# Shaping a nanobody against the Ig-like domain of endoglucanase C

An arginine sits on a short helical turn in the Ig-like domain of Cellulomonas fimi endoglucanase C, offering a binder both a positive charge and a long stem to lean against. This domain is our target, and the binder is a 118-residue nanobody. Every structure and outcome here is computed, and none has been measured.

Target sequence: TAPVVTRQPVDATVALGADATFTAEASGVPAPTVRWQVRAGRGWKDVAGATGTTLTVRATARTDGTRYRAVFTNAAGSVESAVVRLTVE

Starting nanobody: QVKLEESGGGLVQAGGSLRLSCAASGSVDSIDLMGWFRQAPGKEREFVADIRISIGKTYYADSVKGRFTIYRDNYKNTVYLQMNSLKPEDTAVYYCNAADSINGKEYWGQGTQVTVSS

The predicted pose of the binder on its target:
């Protein structure tokens, strides 16, 4: 069966220098793989090495305001999570 | 290409003040984050302050909060670091840093020496 997101990530607000975490899960048969993406210009770019259900991002001036999503894929299809934002306080 | 030119360093007594400047030139239209790092002898380079040019949001290391102020001059593509209540532990080479918001490329200045004597 095609992937269905079962846990959506949520926005994160964290102090400068702290880590923010985003978690997403999906069902599906076969069990889906996951990759995380960051908004880049008008499109989305894979976050290198981010293939687990949790994405960790350090809060810096550079990452303040960045947006992420998870993409779950199996042989039956793909589905994207909600888009979430990191905010640095 | 972007070139960063620092100025304003020097020797100052503890408790004194200095203002650092960093002028950006070249292809600066997509530079949206500028700031300062410093490196003391025998230590790793550390973050000091950043400013998001488009919205004016500022970021400071805990060690400098309340003493240092970063601000910008939009007309000159220049950022400043006002350093007050200087301490000997602020002695370091201060490097300007800029980041391109479109391609993520970073640029660094050559550094300017700040020496705080007791």

Numbering runs sequentially along each chain, without an antibody numbering scheme. On the target, that arginine is R62, with A61 beside it in the helix, L16, G41 and D64 in loops, and V88 in a strand. All swaps are in the nanobody, and each mutant is compared with the parent, the best design so far.

## Mutant 1

The swaps are L to I at position 33 (CDR1) and Y to F at position 59 (CDR2). L33 rests on the target's A61 and R62, while Y59 lies against L16, A61, D64 and V88 and hydrogen-bonds to D64.

The mutant comes out far behind in the prediction, with no reliable placement on the target. Altered branching at 33 or the missing hydroxyl at 59 could be responsible.

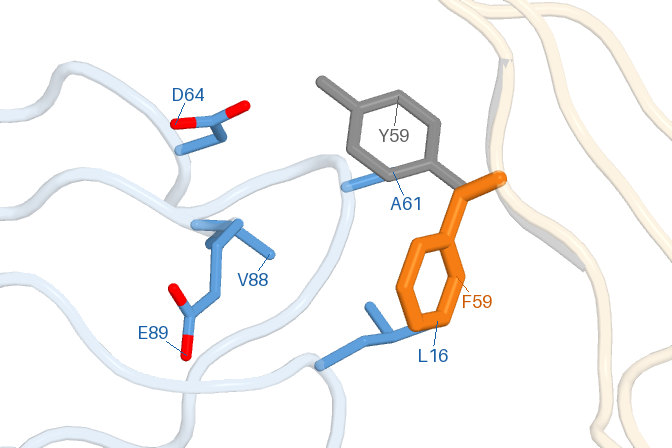
Y to F at position 59, overlaid on the parent's pose near target L16, A61, D64 and V88, with the old side chain gray, the new one orange and target residues blue. In every panel, a dashed line is a polar contact in that particular model; only those that persist from model to model count as bonds in the text.

## Mutant 2

Next come L to H at position 33 and D to E at position 50 (CDR2). L33 touches the target's A61 and R62, and D50 touches A61.

The prediction puts this mutant level with the parent. H33 keeps only R62, while the longer E50 keeps A61 and forms a salt bridge with R62. The binder's A99 settles against R62, but R52 loses its hydrogen bond to the A61 backbone and E106 stops packing against R62. Gains and losses seem to cancel.

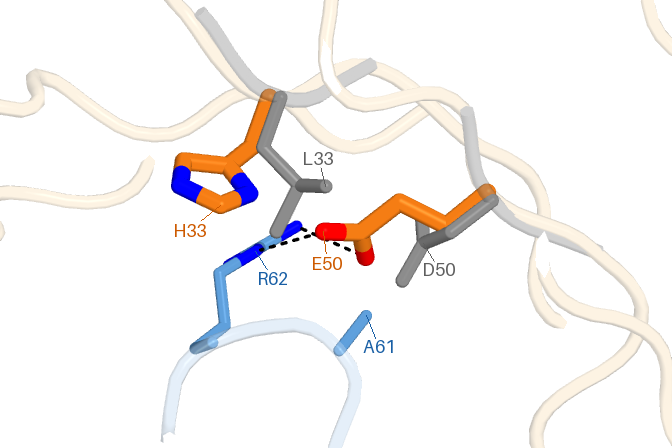
L to H at position 33 and D to E at position 50, beside target A61 and R62.

## Mutant 3

L to Y at position 33 is paired with E to D at position 106 (CDR3). L33 covers the target's A61 and R62, and E106 lies along R62 and forms a salt bridge with it.

This pair falls far behind in the prediction. No trustworthy complex emerges, perhaps because tyrosine crowds the helix or the shorter acid reaches R62 less well.

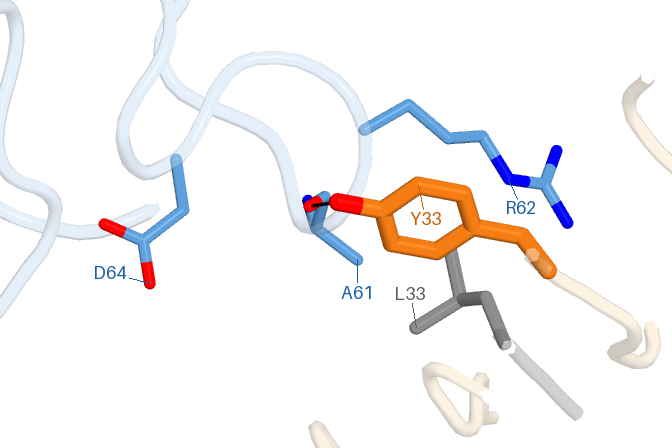
L to Y at position 33, near target A61, R62 and D64.

## Mutant 4

Here Y to I at position 59 accompanies E to D at position 106. Y59 spans the target's L16, A61, D64 and V88, and E106 pairs with R62.

In the prediction it comes out far behind, without a dependable binding mode. Isoleucine lacks tyrosine's flat face and hydroxyl, though either swap could matter.

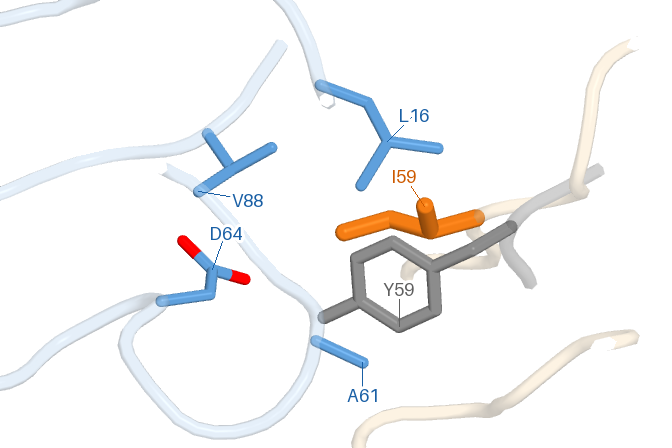
Y to I at position 59, among target L16, A61, D64 and V88.

## Mutant 5

The swaps are D to R at position 50 and A to D at position 99 (CDR3). D50 sits against the target's A61, and A99 only grazes R62.

The prediction leaves this mutant far behind and cannot place it with confidence. R50 may repel the target's R62, or D99 may bury a charge awkwardly.

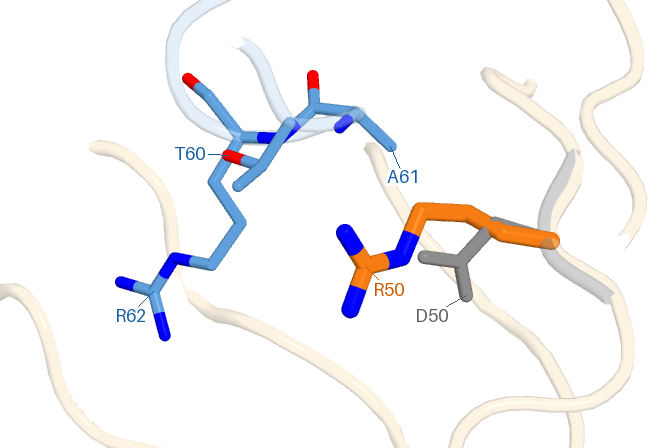
D to R at position 50, overlaid on the parent's pose near target T60, A61 and R62.

## Mutant 6

E to D at position 106 now stands alone, shortening the acid that lies along the target's R62 and pairs with its charge.

It draws level in the prediction, so the starting design remains the parent. D106 gives up the packing but keeps the salt bridge, suggesting that charge matters more than length. Suspicion in mutants 3 and 4 therefore shifts to Y33 and I59.

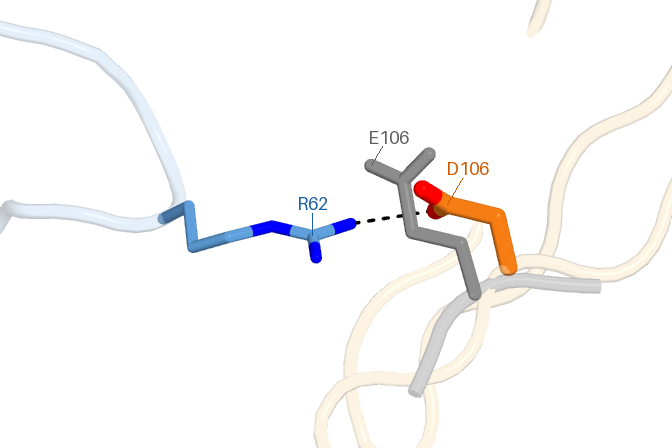
E to D at position 106, beside target R62.

## Mutant 7

CDR3 receives A to W at position 99 and S to A at position 101. A99 just brushes the target's R62, and S101 has no lasting contact.

The mutant comes out ahead in the prediction and becomes the parent. W99 packs against R62, while A101 stays clear of the target. A broad aromatic ring suits arginine's stem and flat charged tip, making W99 the likelier cause, although neither swap is tested alone. In this parent, the binder's N97 also hydrogen-bonds to R62.

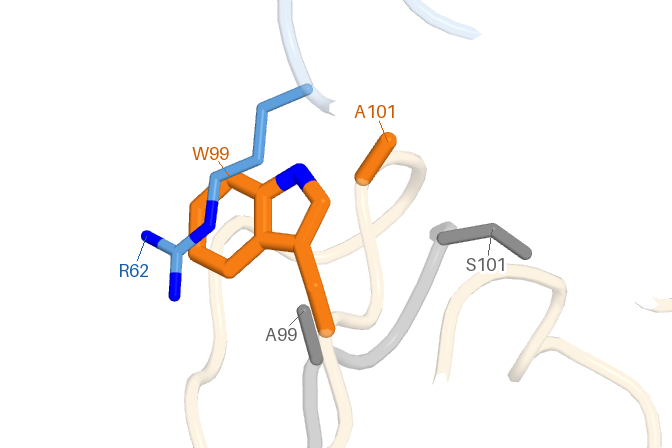
A to W at position 99 and S to A at position 101, with target R62.

## Mutant 8

Y to F at position 59 joins W to Y at position 99. Y59 now touches the target's L16, A61 and D64, still hydrogen-bonding to D64, and W99 leans on R62.

The predicted result is a tie. F59 loses the hydrogen bond but adds V88, and Y99 still meets R62. The binder's K57 gains packing against D64, while N97 loses its bond to R62. Keeping a ring at both positions appears sufficient here.

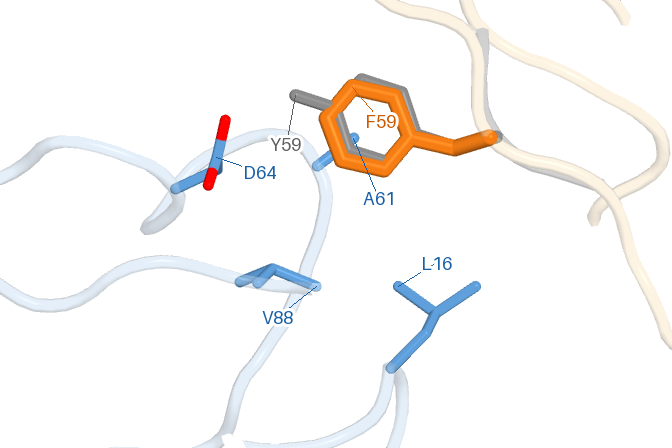
Y to F at position 59, facing target L16, A61, D64 and V88.

## Mutant 9

L to I at position 33 and Y to F at position 59 return, now with W99 present. L33 contacts the target's A61 and R62, and Y59 contacts L16, A61 and D64.

This time the pair comes out behind in the prediction, though with a definite pose. I33 keeps A61 but loses R62, and F59 again trades its hydrogen bond for V88. Since mutant 8 tolerates F59, isoleucine's poorer fit is the likelier cost.

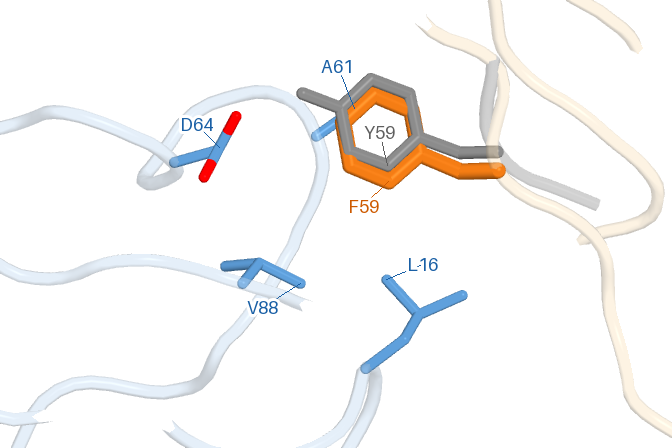
Y to F at position 59, with target L16, A61, D64 and V88.

## Mutant 10

The single swap is Y to L at position 59, replacing the ring that touches the target's L16, A61 and D64.

The prediction places it behind the parent. L59 contacts A61, V88 and E89, leaving L16 and D64. The binder's F47 and K57 pack against those two, but N97 loses its bond to R62. A hydrophobic side chain alone apparently cannot replace the ring.

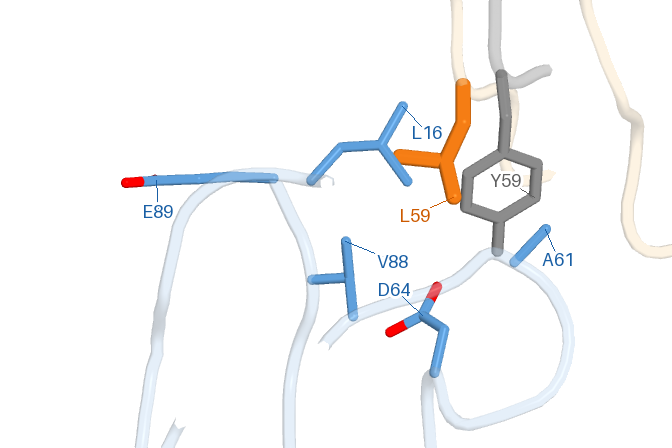
Y to L at position 59, near target L16, A61, D64, V88 and E89.

## Mutant 11

R to M at position 52 (CDR2) replaces a side chain that hydrogen-bonds to the backbone of the target's A61.

This mutant comes out behind in the prediction. M52 finds no stable contact, probably because methionine is long but has no hydrogen-bond donor. Mutant 2 loses the same bond without falling behind, perhaps compensated by its new salt bridge.

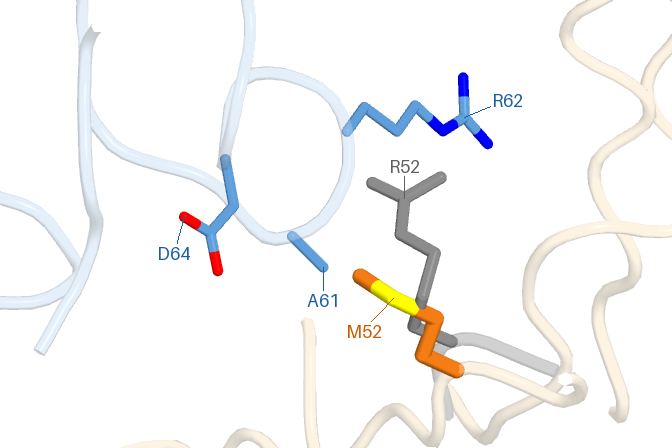
R to M at position 52, near target A61, R62 and D64.

## Mutant 12

R to G at position 52 is combined with Y to F at position 59. R52 bonds to the target's A61 backbone, and Y59 bonds to D64 while touching L16 and A61.

Far behind in the prediction, the mutant has no credible docking position. Removing two hydrogen bonds may be too much, and glycine may also loosen CDR2.

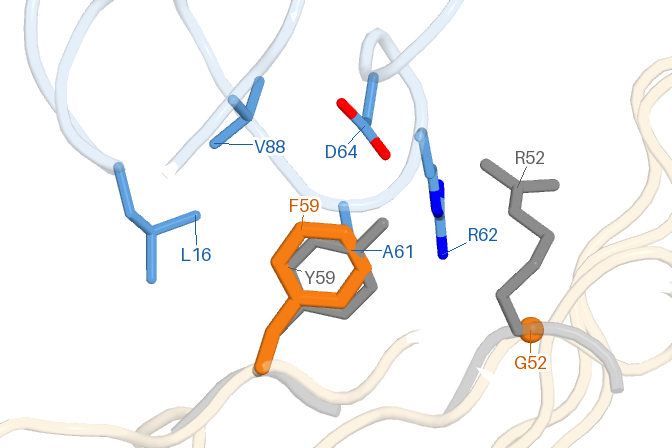
R to G at position 52 and Y to F at position 59, with target L16, A61, R62, D64 and V88.

## Mutant 13

CDR3 takes G to D at position 104 and E to D at position 106. G104, whose backbone bonds to the target's R62 in the starting design, has no regular contact in this parent. E106 packs and pairs with R62.

The prediction puts the mutant ahead, and both swaps carry forward. D106 keeps the salt bridge, and D104 makes no consistent contact, so contacts do not explain the gain. Extra negative charge near R62 or a stiffer loop might.

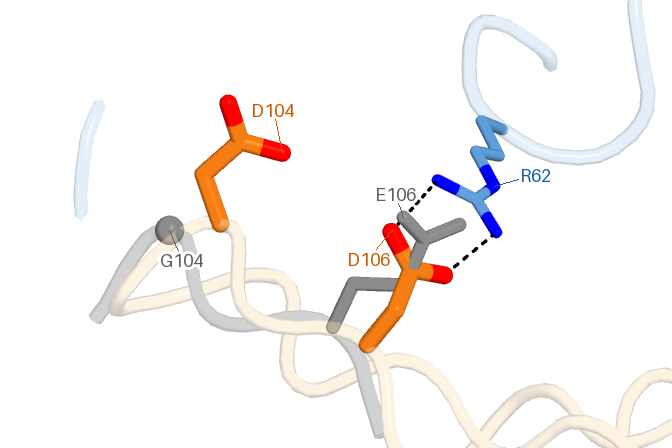
G to D at position 104 and E to D at position 106, with target R62.

## Mutant 14

The swap is D to I at position 100, a CDR3 residue with no sustained target contact.

It comes out ahead in the prediction and becomes the parent. I100 does not engage the target either, so the effect is presumably indirect, perhaps through the loop that holds W99.

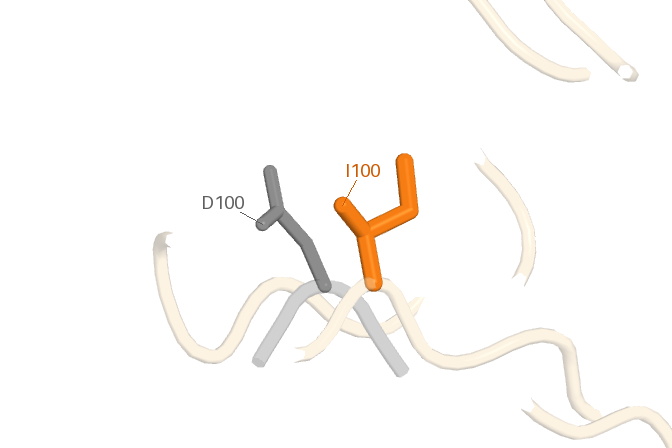
D to I at position 100, with no target residue close enough to draw.

## Mutant 15

Y to I at position 59 is tried alone, replacing the tyrosine that touches the target's L16 and A61 and bonds to D64.

The mutant lands far behind in the prediction. I59 touches L16, A61, D64 and V88 but lacks the hydrogen bond. The binder's F47 gains L16, K57 packs against D64, and R52 bonds to the D64 backbone. These added contacts do not explain the drop. Because F59 can do without the hydroxyl, the missing ring is the likelier reason.

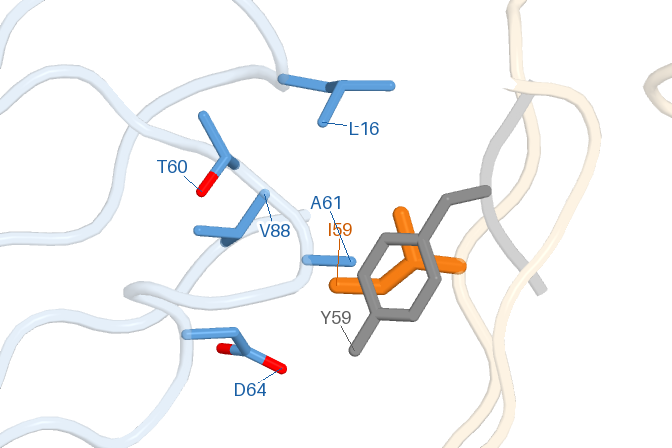
Y to I at position 59, near target L16, T60, A61, D64 and V88.

## Mutant 16

K to I at position 57 (CDR2) comes with I to L at position 102 (CDR3). K57 forms a salt bridge with the target's D64 and hydrogen-bonds to the V88 backbone, while I102 skims G41.

In the prediction, this pair comes out far behind. I57 has no persistent contact, and L102 still skims G41. Losing lysine's two polar links is the probable cause, though the swaps are not separated.

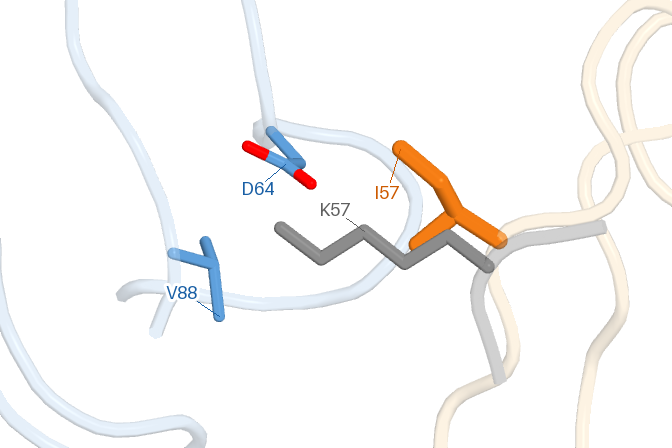
K to I at position 57, near target D64 and V88.

## What this target wants

The best design is mutant 14, carrying W99, I100, A101, D104 and D106. It comes out far ahead of the start in the prediction, with moderate confidence in its modelled interface.

Final nanobody: QVKLEESGGGLVQAGGSLRLSCAASGSVDSIDLMGWFRQAPGKEREFVADIRISIGKTYYADSVKGRFTIYRDNYKNTVYLQMNSLKPEDTAVYYCNAWIAINDKDYWGQGTQVTVSS

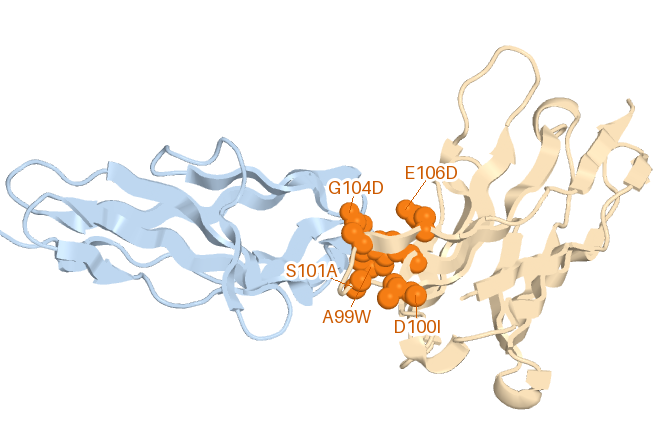
The whole final complex, with the target pale blue, the binder pale orange and side chains that differ from the start as orange spheres.

The predictions favor surrounding the target's R62 with an aromatic ring at binder position 99, an acid of either length at 106, and a hydrogen bond from N97. Against A61, they favor leucine at 33, an acid at 50, and arginine at 52 to reach the backbone. Histidine at 33 is tolerated alongside E50. Around L16, D64 and V88, they favor an aromatic ring at 59 and lysine at 57. I100 helps without touching the target, and A101 and D104 belong to favorable pairs.

The predictions argue against leucine or isoleucine at 59 and against removing the donor at 52. On evidence from paired swaps only, they also disfavor isoleucine or tyrosine at 33, isoleucine at 57, and R50 combined with D99.